The starting design is a three-helix minibinder of 74 residues, set against a cysteine methyltransferase from an Anaerolineae bacterium.

Target sequence: MPERNFFEKVWLVTLQIPRGRVTWYGAIAEMLDAPRAARTVGWALNALTPEQSQRIPWQRVINKAGRCSIRHAGLTPDDQQALLEEEGIEFDERGYTDFGRFGWEGLTPEEVRELLARGRLPWETDSISG

Starting binder: QNFWGKLTPEQRPLFQKLMSEFGDKLQKIFDSDLDDEEFERLLRAAFREFLGAFKKNFGDEDIFRAFFEDFFDQ

Modelled complex:
């Protein structure tokens, strides 16, 4: 049985981005061994429901230039930038951040393999009824 | 309001199922050793299949086509 589809893999990796750090779509695609998939990483983030978006730090994924570009759950790129500024990330007057200061180093191939094998999405642990 | 707010309670899980199926097809394409021409052909076919399934289940193809055009035109 397939354990994870591409969208779920994107969400698992996104969960690992630390508060106060950012990465870009292509970096996630490369971690997932799908280097041609940068746009489909964006599709995966937009596939999050509003409820899921409160639990996955989708805002920490920006374009390679260092600019916010997601429109998601009624939020604009300016809203994404405000969320990241609240995390302590700085943007210049044109809306660009510096990956040298705020970039996430990502996961090693071994860390990705373990994440995909053992990681759980937040709503998967909600299945226990009280 | 936003895209998710326009879906009925019955349409939300159905759309999520279609997205999950789309994600499954994408994963198979990305796992395959394809040249760029075959990769683009298969990616385009997977997108058309997703749109076809959407049309059959929702009927409001224009909203969802506009959604995916933003991602393909970026």
């Amino acid at each position: 049985m397939p354990e994870r589809n591409f969208f779920e893999k994107v969400w698992l990796v996104t969960l690992q981005i630390p508060r106060g750090r950012v990465t870009w779509y292509g970096a996630i695609a490369e971690m997932l061994d799908a280097p041609r998939a940068a746009r489909t990483v964006g599709w995966a983030l937009n596939a999050l429901t509003p409820e899921q978006s409160q639990r996955i730090p989708w805002q920490r994924v920006i374009n390679k230039a260092g600019r916010c570009s997601i429109r998601h759950a009624g939020l604009t790129p300016d809203d994404q930038q405000a969320l990241l500024e609240e995390e302590g990330i700085e943007f210049d007057e044109r809306g660009y951040t510096d990956f040298g200061r705020f970039g996430w180093e990502g996961l090693t191939p071994e860390e990705v393999r373990e994440l995909l094998a053992r990681g759980r999405l937040p709503w998967e642990t909600d299945s226990i009824s009280g | 309001q936003n895209f998710w707010g326009k879906l009925t309670p019955e349409q939300r899980p159905l759309f999520q199922k279609l997205m999950s199926e789309f994600g499954d097809k994408l994963q198979k394409i990305f796992d395959s050793d394809l040249d760029d021409e075959e990769f683009e052909r298969l990616l385009r076919a997977a997108f058309r299949e997703f749109l076809g399934a959407f049309k059959k289940n929702f009927g409001d193809e224009d909203i969802f086509r506009a959604f995916f055009e933003d991602f393909f035109d970026q």

Every structure here is computed, and every verdict on binding is a prediction from a modeled interface, not a measurement.

The binder's first helix lays Met19, Phe22, Leu26 and Phe30 across a largely nonpolar target surface that includes Phe6, Phe7, Thr40 and Trp43. From the second helix, Asp36 and Phe39 meet target Arg36, while Phe71 in the third rests on target Trp43 and Asn46. Below, residues belong to the binder unless marked as the target's.

## Variant 1

In this binder, Gln16Leu/Phe39Lys/Asp73His leaves predicted binding about the same. Leu16 only grazes target Thr49, and Lys39 gives up the ring's packing on target Arg36, which also loses its hydrogen bond to the Leu34 backbone. New packing by His73 on target Arg71 and Asp36 on target Arg36 may compensate. The starting design stays.

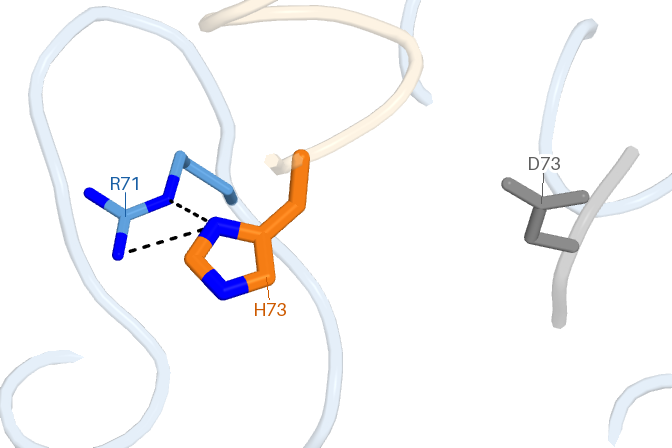
Asp73His near target Arg71, with the old binder overlaid on the new pose; close-ups show old side chains gray, new ones orange and target residues blue. In every panel, a dashed line is a polar contact in that particular model; the text goes by what most predictions agree on, which may be fewer bonds.

## Variant 2

I'd call Leu26Ala/Phe71Ala/Gln74Lys a predicted loser for binding the target. Ala26 no longer reaches target Phe7 and hardly meets target Thr40, while Ala71 keeps target Asn46 but loses Trp43. Position 74 makes no lasting contact either way. Shrinking two hydrophobic side chains probably costs more than Phe68 recovers by settling on target Trp43.

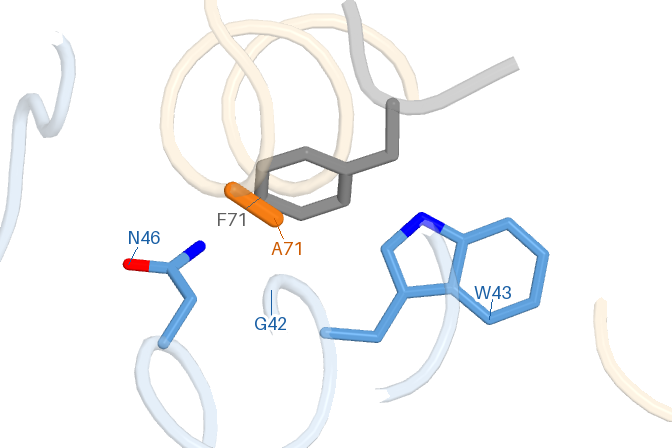
Phe71Ala beside target Gly42, Trp43 and Asn46, with the old binder overlaid on the new pose.

## Variant 3

Phe15Tyr yields a binder predicted to be about equivalent to the best design so far. Phe15 has no steady contact, whereas the tyrosine donates a hydrogen bond to the backbone of target Ala47. Such a bond may gain little because it replaces bonds to water. The change is not kept.

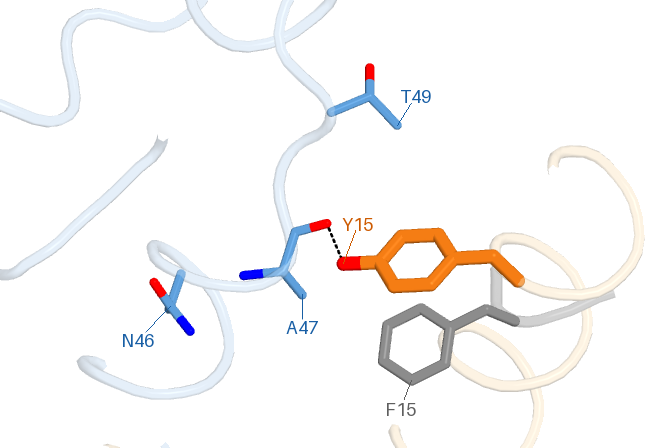
Phe15Tyr beside target Asn46, Ala47 and Thr49.

## Variant 4

Gln16Tyr/Phe39Arg/Phe72Gln reduces predicted binding. Tyr16 packs on target Thr49 as glutamine does, but Gln72 loses a faint contact with target Arg39. The binder's Arg39 lets go of target Arg36, and the Leu34 hydrogen bond disappears. Charge repulsion is conceivable, yet variant 1 tolerates lysine here, so the cause stays uncertain.

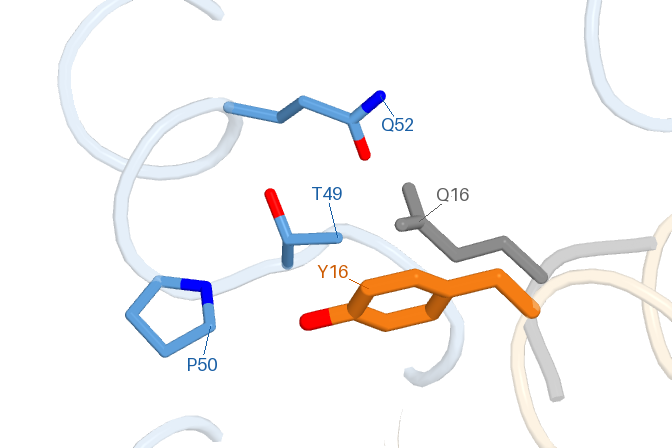
Gln16Tyr beside target Thr49, Pro50 and Gln52.

## Variant 5

Ser20Glu/Leu26Lys/Phe39Glu is a heavy loser in predicted binding. The model finds no reliable placement, so there are no new contacts to read. Burying a lysine where Leu26 meets target Phe7 and Thr40 is a plausible cause, though either glutamate could contribute.

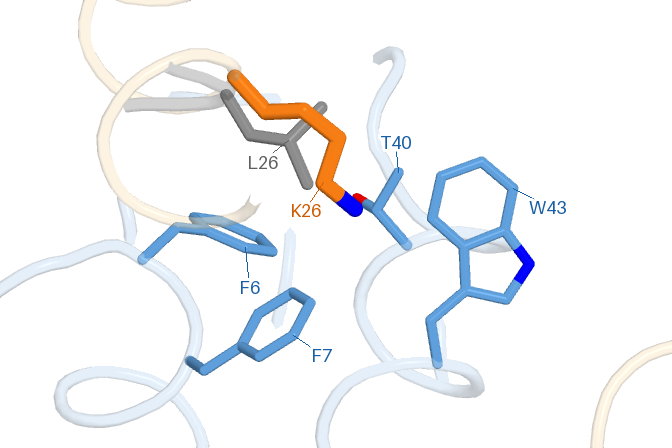
Leu26Lys near target Phe6, Phe7, Thr40 and Trp43, with the variant overlaid on the earlier design's pose.

## Variant 6

Leu26Met/Asp36Tyr/Phe39Ile yields a binder predicted to hold the target more loosely. Met26 preserves leucine's contacts, so suspicion falls around target Arg36. Tyr36 packs on it and hydrogen-bonds to it, but the salt bridge is gone, along with the contacts from positions 34 and 39. This arginine may prefer a negatively charged partner.

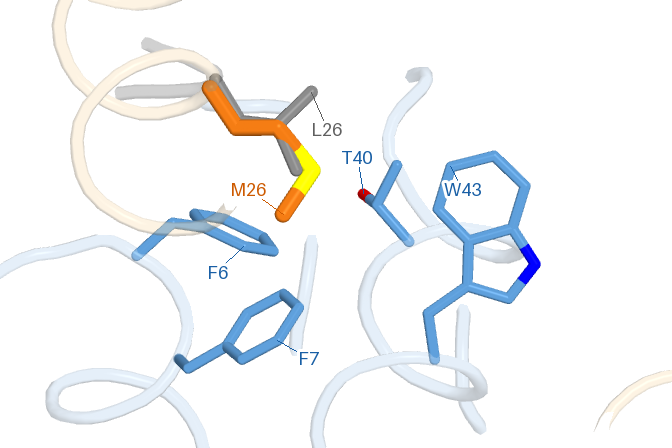
Leu26Met beside target Phe6, Phe7, Thr40 and Trp43.

## Variant 7

In this binder, Leu26Phe sharply reduces predicted binding. Leucine packs on target Phe7 and Thr40, but with phenylalanine the model cannot settle on a pose. This lone change suggests that being hydrophobic is not enough: the site seems too tight for a rigid ring.

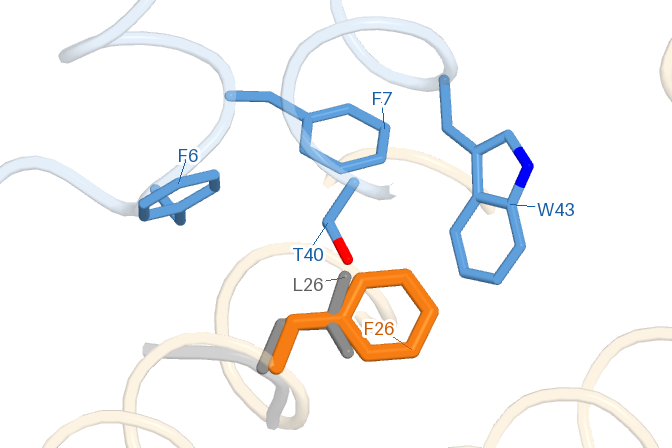
Leu26Phe with target Phe6, Phe7, Thr40 and Trp43.

## Variant 8

I'd call Asn2Ser/Met19Ile/Asp70Gln a predicted winner. Ile19 keeps methionine's contact with target Phe7 and adds target Ala47, perhaps because its branched shape fits more snugly. Ser2 gives up the hydrogen bond and packing at target Ala73, and Gln70 just brushes target Arg71. Credit cannot be divided, and all three changes enter the best design so far.

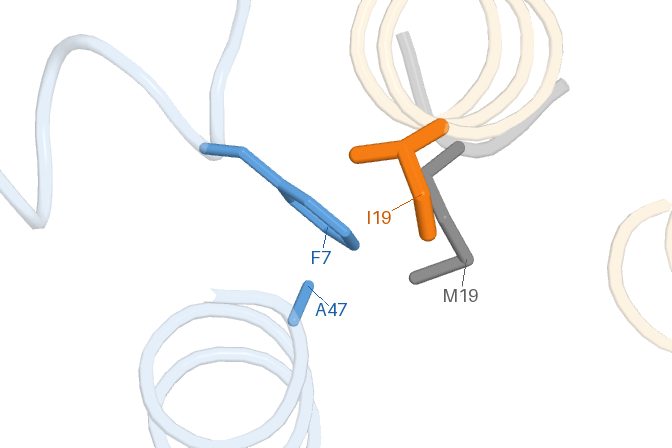
Met19Ile beside target Phe7 and Ala47.

## Variant 9

Ile19Leu/Gly23Met/Gln74His yields a much looser binder in the prediction. Leu19 keeps the same partners, and His74 gains a hydrogen bond to target Asn46 and packing on target Ile70. Met23, however, trades glycine's backbone hydrogen bond with target Phe6 for packing on target Asn5 and Phe7. Ser20, Phe22 and Leu26 each lose a contact, suggesting that the added bulk displaces the helix.

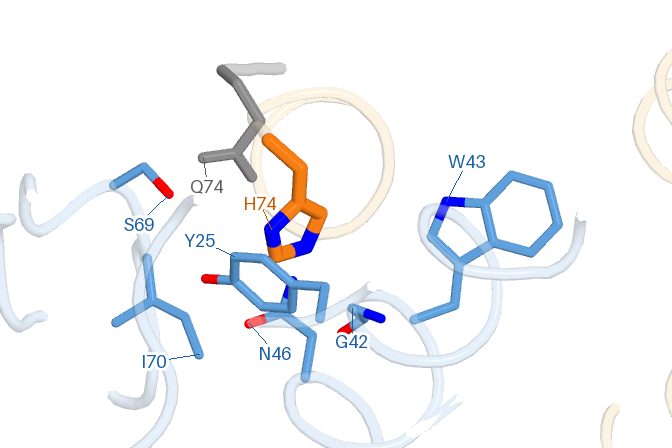
Gln74His among target Tyr25, Gly42, Trp43, Asn46, Ser69 and Ile70, with the old binder overlaid on the new pose.

## Variant 10

Phe15Tyr/Ser20Asp/Phe22Leu boosts predicted binding. Tyr15 again bonds to the backbone of target Ala47 and now packs on target Thr49. Leu22 keeps target Phe7 but releases target Trp43, which Leu26, Leu43 and Phe71 take up. Asp20 looks unhelpful, losing serine's hydrogen bond to target Asn5 and sitting near the like charge of target Glu8. Since Phe15Tyr alone is neutral in variant 3, repacking around the tryptophan may matter. All three changes carry forward.

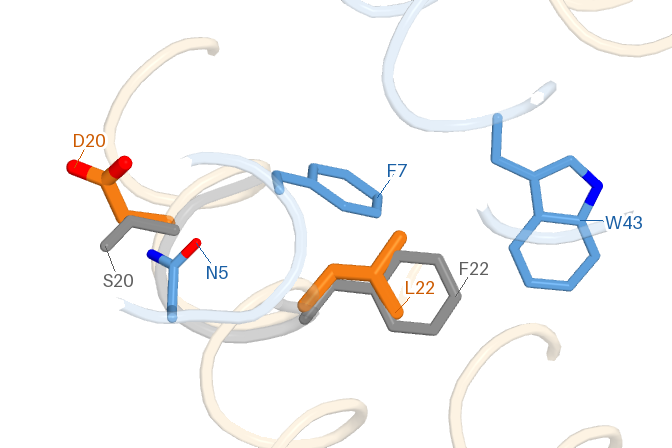
Phe22Leu and Ser20Asp near target Asn5, Phe7 and Trp43.

## Variant 11

I'd call Phe71Ile neutral for predicted binding. Isoleucine still packs on target Trp43 and adds packing and a backbone hydrogen bond with target Arg39. Phe50 and Phe64 replace Leu26 and Leu43 against the tryptophan, which apparently accepts different sets of hydrophobic neighbors. Phe71 stays.

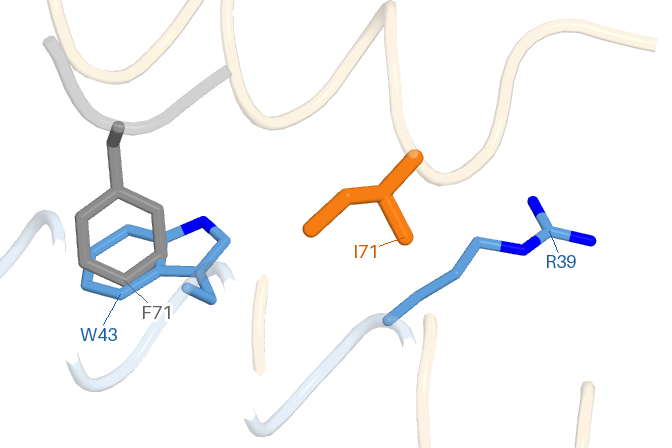
Phe71Ile beside target Arg39 and Trp43, with the old binder overlaid on the new pose.

## Variant 12

Asp35Arg yields a binder expected to match the best design so far. Both side chains only skim target Arg36 from a loop, which probably explains why reversing the charge matters so little. Asp35 stays.

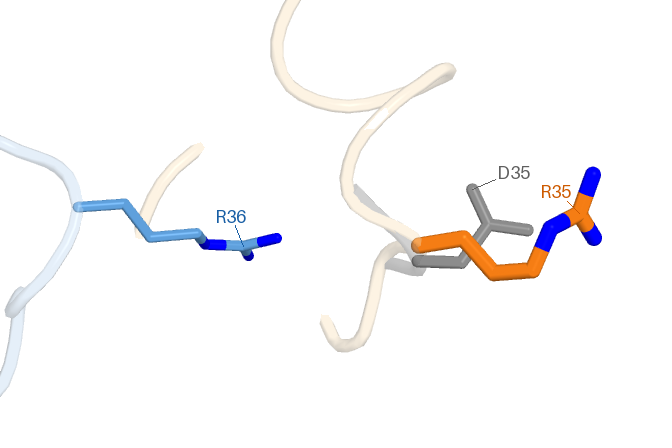
Asp35Arg beside target Arg36.

## Variant 13

In this binder, Trp4Gln does not appreciably alter predicted binding. Glutamine keeps target Thr49 and exchanges packing on target Pro50 for hydrogen bonds to the backbone of target Asn46 and Leu48. Elsewhere, Ser2 gains a contact and Gln27 loses one. The trades seem to balance, and Trp4 stays.

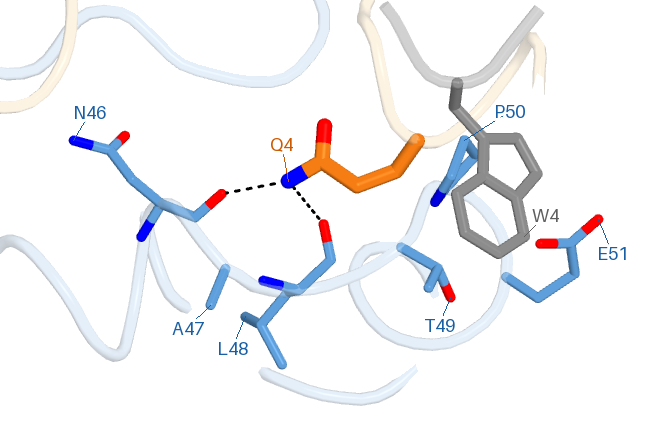
Trp4Gln along the target stretch from Asn46 to Glu51.

## Variant 14

I'd call Leu43Ala/Phe71Tyr/Asp73Glu a loser in predicted binding. Tyr71 keeps target Trp43, adds target Asn46 and Ala47, and bonds to the latter's backbone, while Glu73 remains peripheral. But Ala43 scarcely reaches target Thr40 and Trp43, where leucine packs, and Tyr15 leaves target Thr49. The lost packing may outweigh the gains.

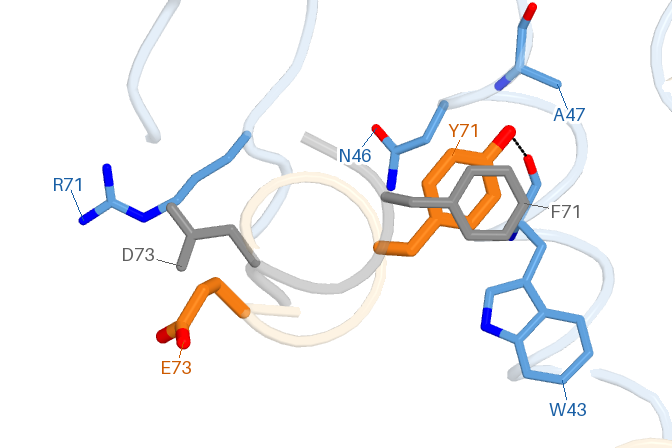
Phe71Tyr and Asp73Glu near target Trp43, Asn46, Ala47 and Arg71.

## Variant 15

Gln16Leu/Leu22Pro/Glu40Val yields a far looser binder in the model. Position 16 stays marginal, and Val40 loses only a glancing contact with target Arg39. Pro22 abandons target Phe7 and, lacking a backbone NH, probably distorts the first helix. Consistent with that, Tyr15 slips off target Thr49, and Leu26 and Leu43 leave target Trp43.

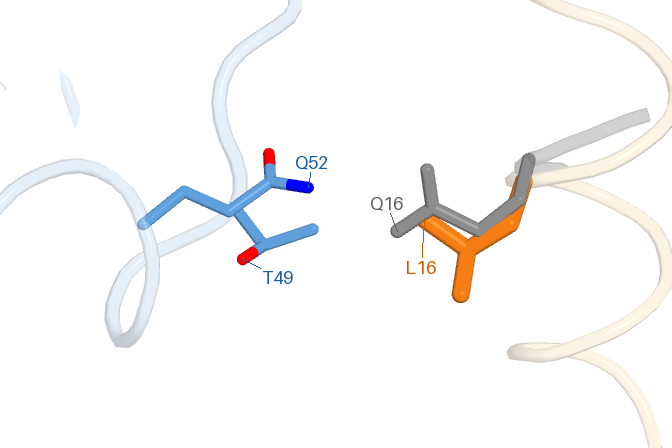
Gln16Leu beside target Thr49 and Gln52.

## Variant 16

Phe30Met/Phe39Ala/Leu43Met reduces predicted binding. Met30 meets the same target residues as the ring (Phe6, Ala34, Ala37 and Thr40), and Ala39 still touches target Arg36, though both probably cover less surface. Met43 makes only light contact with target Thr40 and Trp43, where leucine packs. Any of the three could be responsible.

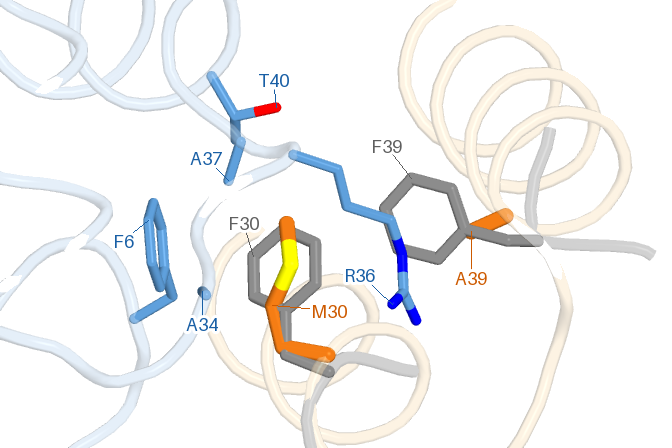
Phe30Met and Phe39Ala near target Phe6, Ala34, Arg36, Ala37 and Thr40.

## Variant 17

I'd call Gly59Pro a predicted winner. Neither residue makes steady contact with the target. Trp4 and the Asp20 backbone gain hydrogen bonds to target Glu51 and Asn5, respectively, while Leu26 and Leu43 lose some packing, so the contacts offer no clear explanation. Proline may stiffen the loop between the second and third helices. The change is kept.

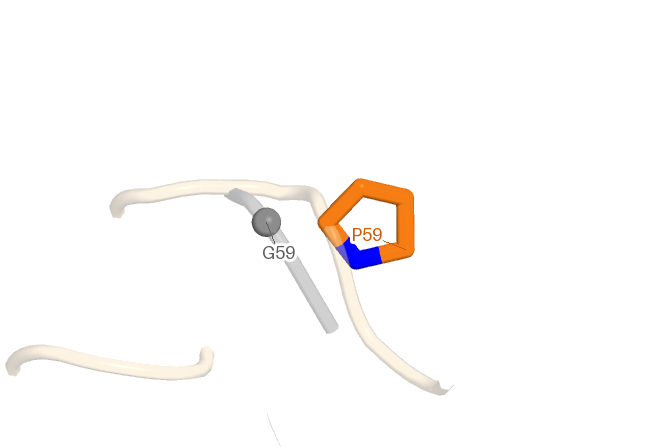
Gly59Pro, with no target residue close enough to draw.

## What the target wants

The best design overall is variant 17, which carries Asn2Ser/Phe15Tyr/Met19Ile/Ser20Asp/Phe22Leu/Gly59Pro/Asp70Gln. It has a confidently modeled interface and is predicted to bind far better than the start.

Final binder: QSFWGKLTPEQRPLYQKLIDELGDKLQKIFDSDLDDEEFERLLRAAFREFLGAFKKNFPDEDIFRAFFEQFFDQ

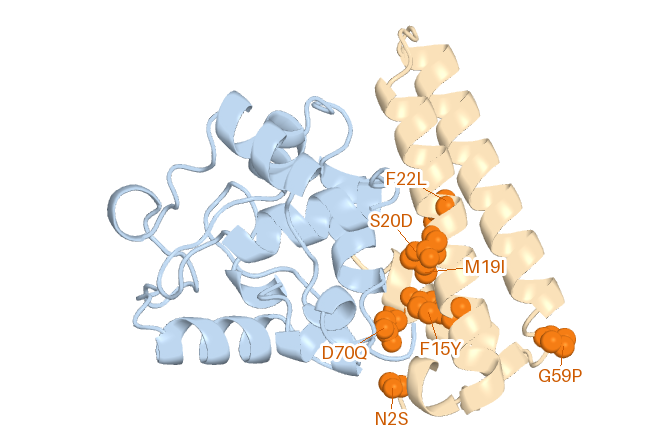
The final complex, with the target pale blue, the binder pale orange and side chains that differ from the start as orange spheres.

The predictions favor a closely fitted hydrophobic face on the first helix: Ile19, Leu22 and Leu26 against target Phe7, and Phe30 against target Phe6, Ala34, Ala37 and Thr40. Gly23 allows a close backbone approach to target Phe6, with hydrogen bonds from Gln27 alongside. Target Trp43 suits substantial nonpolar partners, finally Phe47, Phe71 and Phe72, though isoleucine also serves at 71. Both variants that replace nearby Leu43 fare worse.

Around this core, the models favor Asp36 paired with target Arg36, Tyr15 reaching the backbone of target Ala47, and proline in the loop at 59. Positions 4 and 35 tolerate the quite different side chains tried there.

The clearest thing to avoid is an aromatic ring at 26. Evidence from combined changes also warns against charge or a tiny side chain there, bulk at 23, proline at 22, and losing the salt bridge at 36.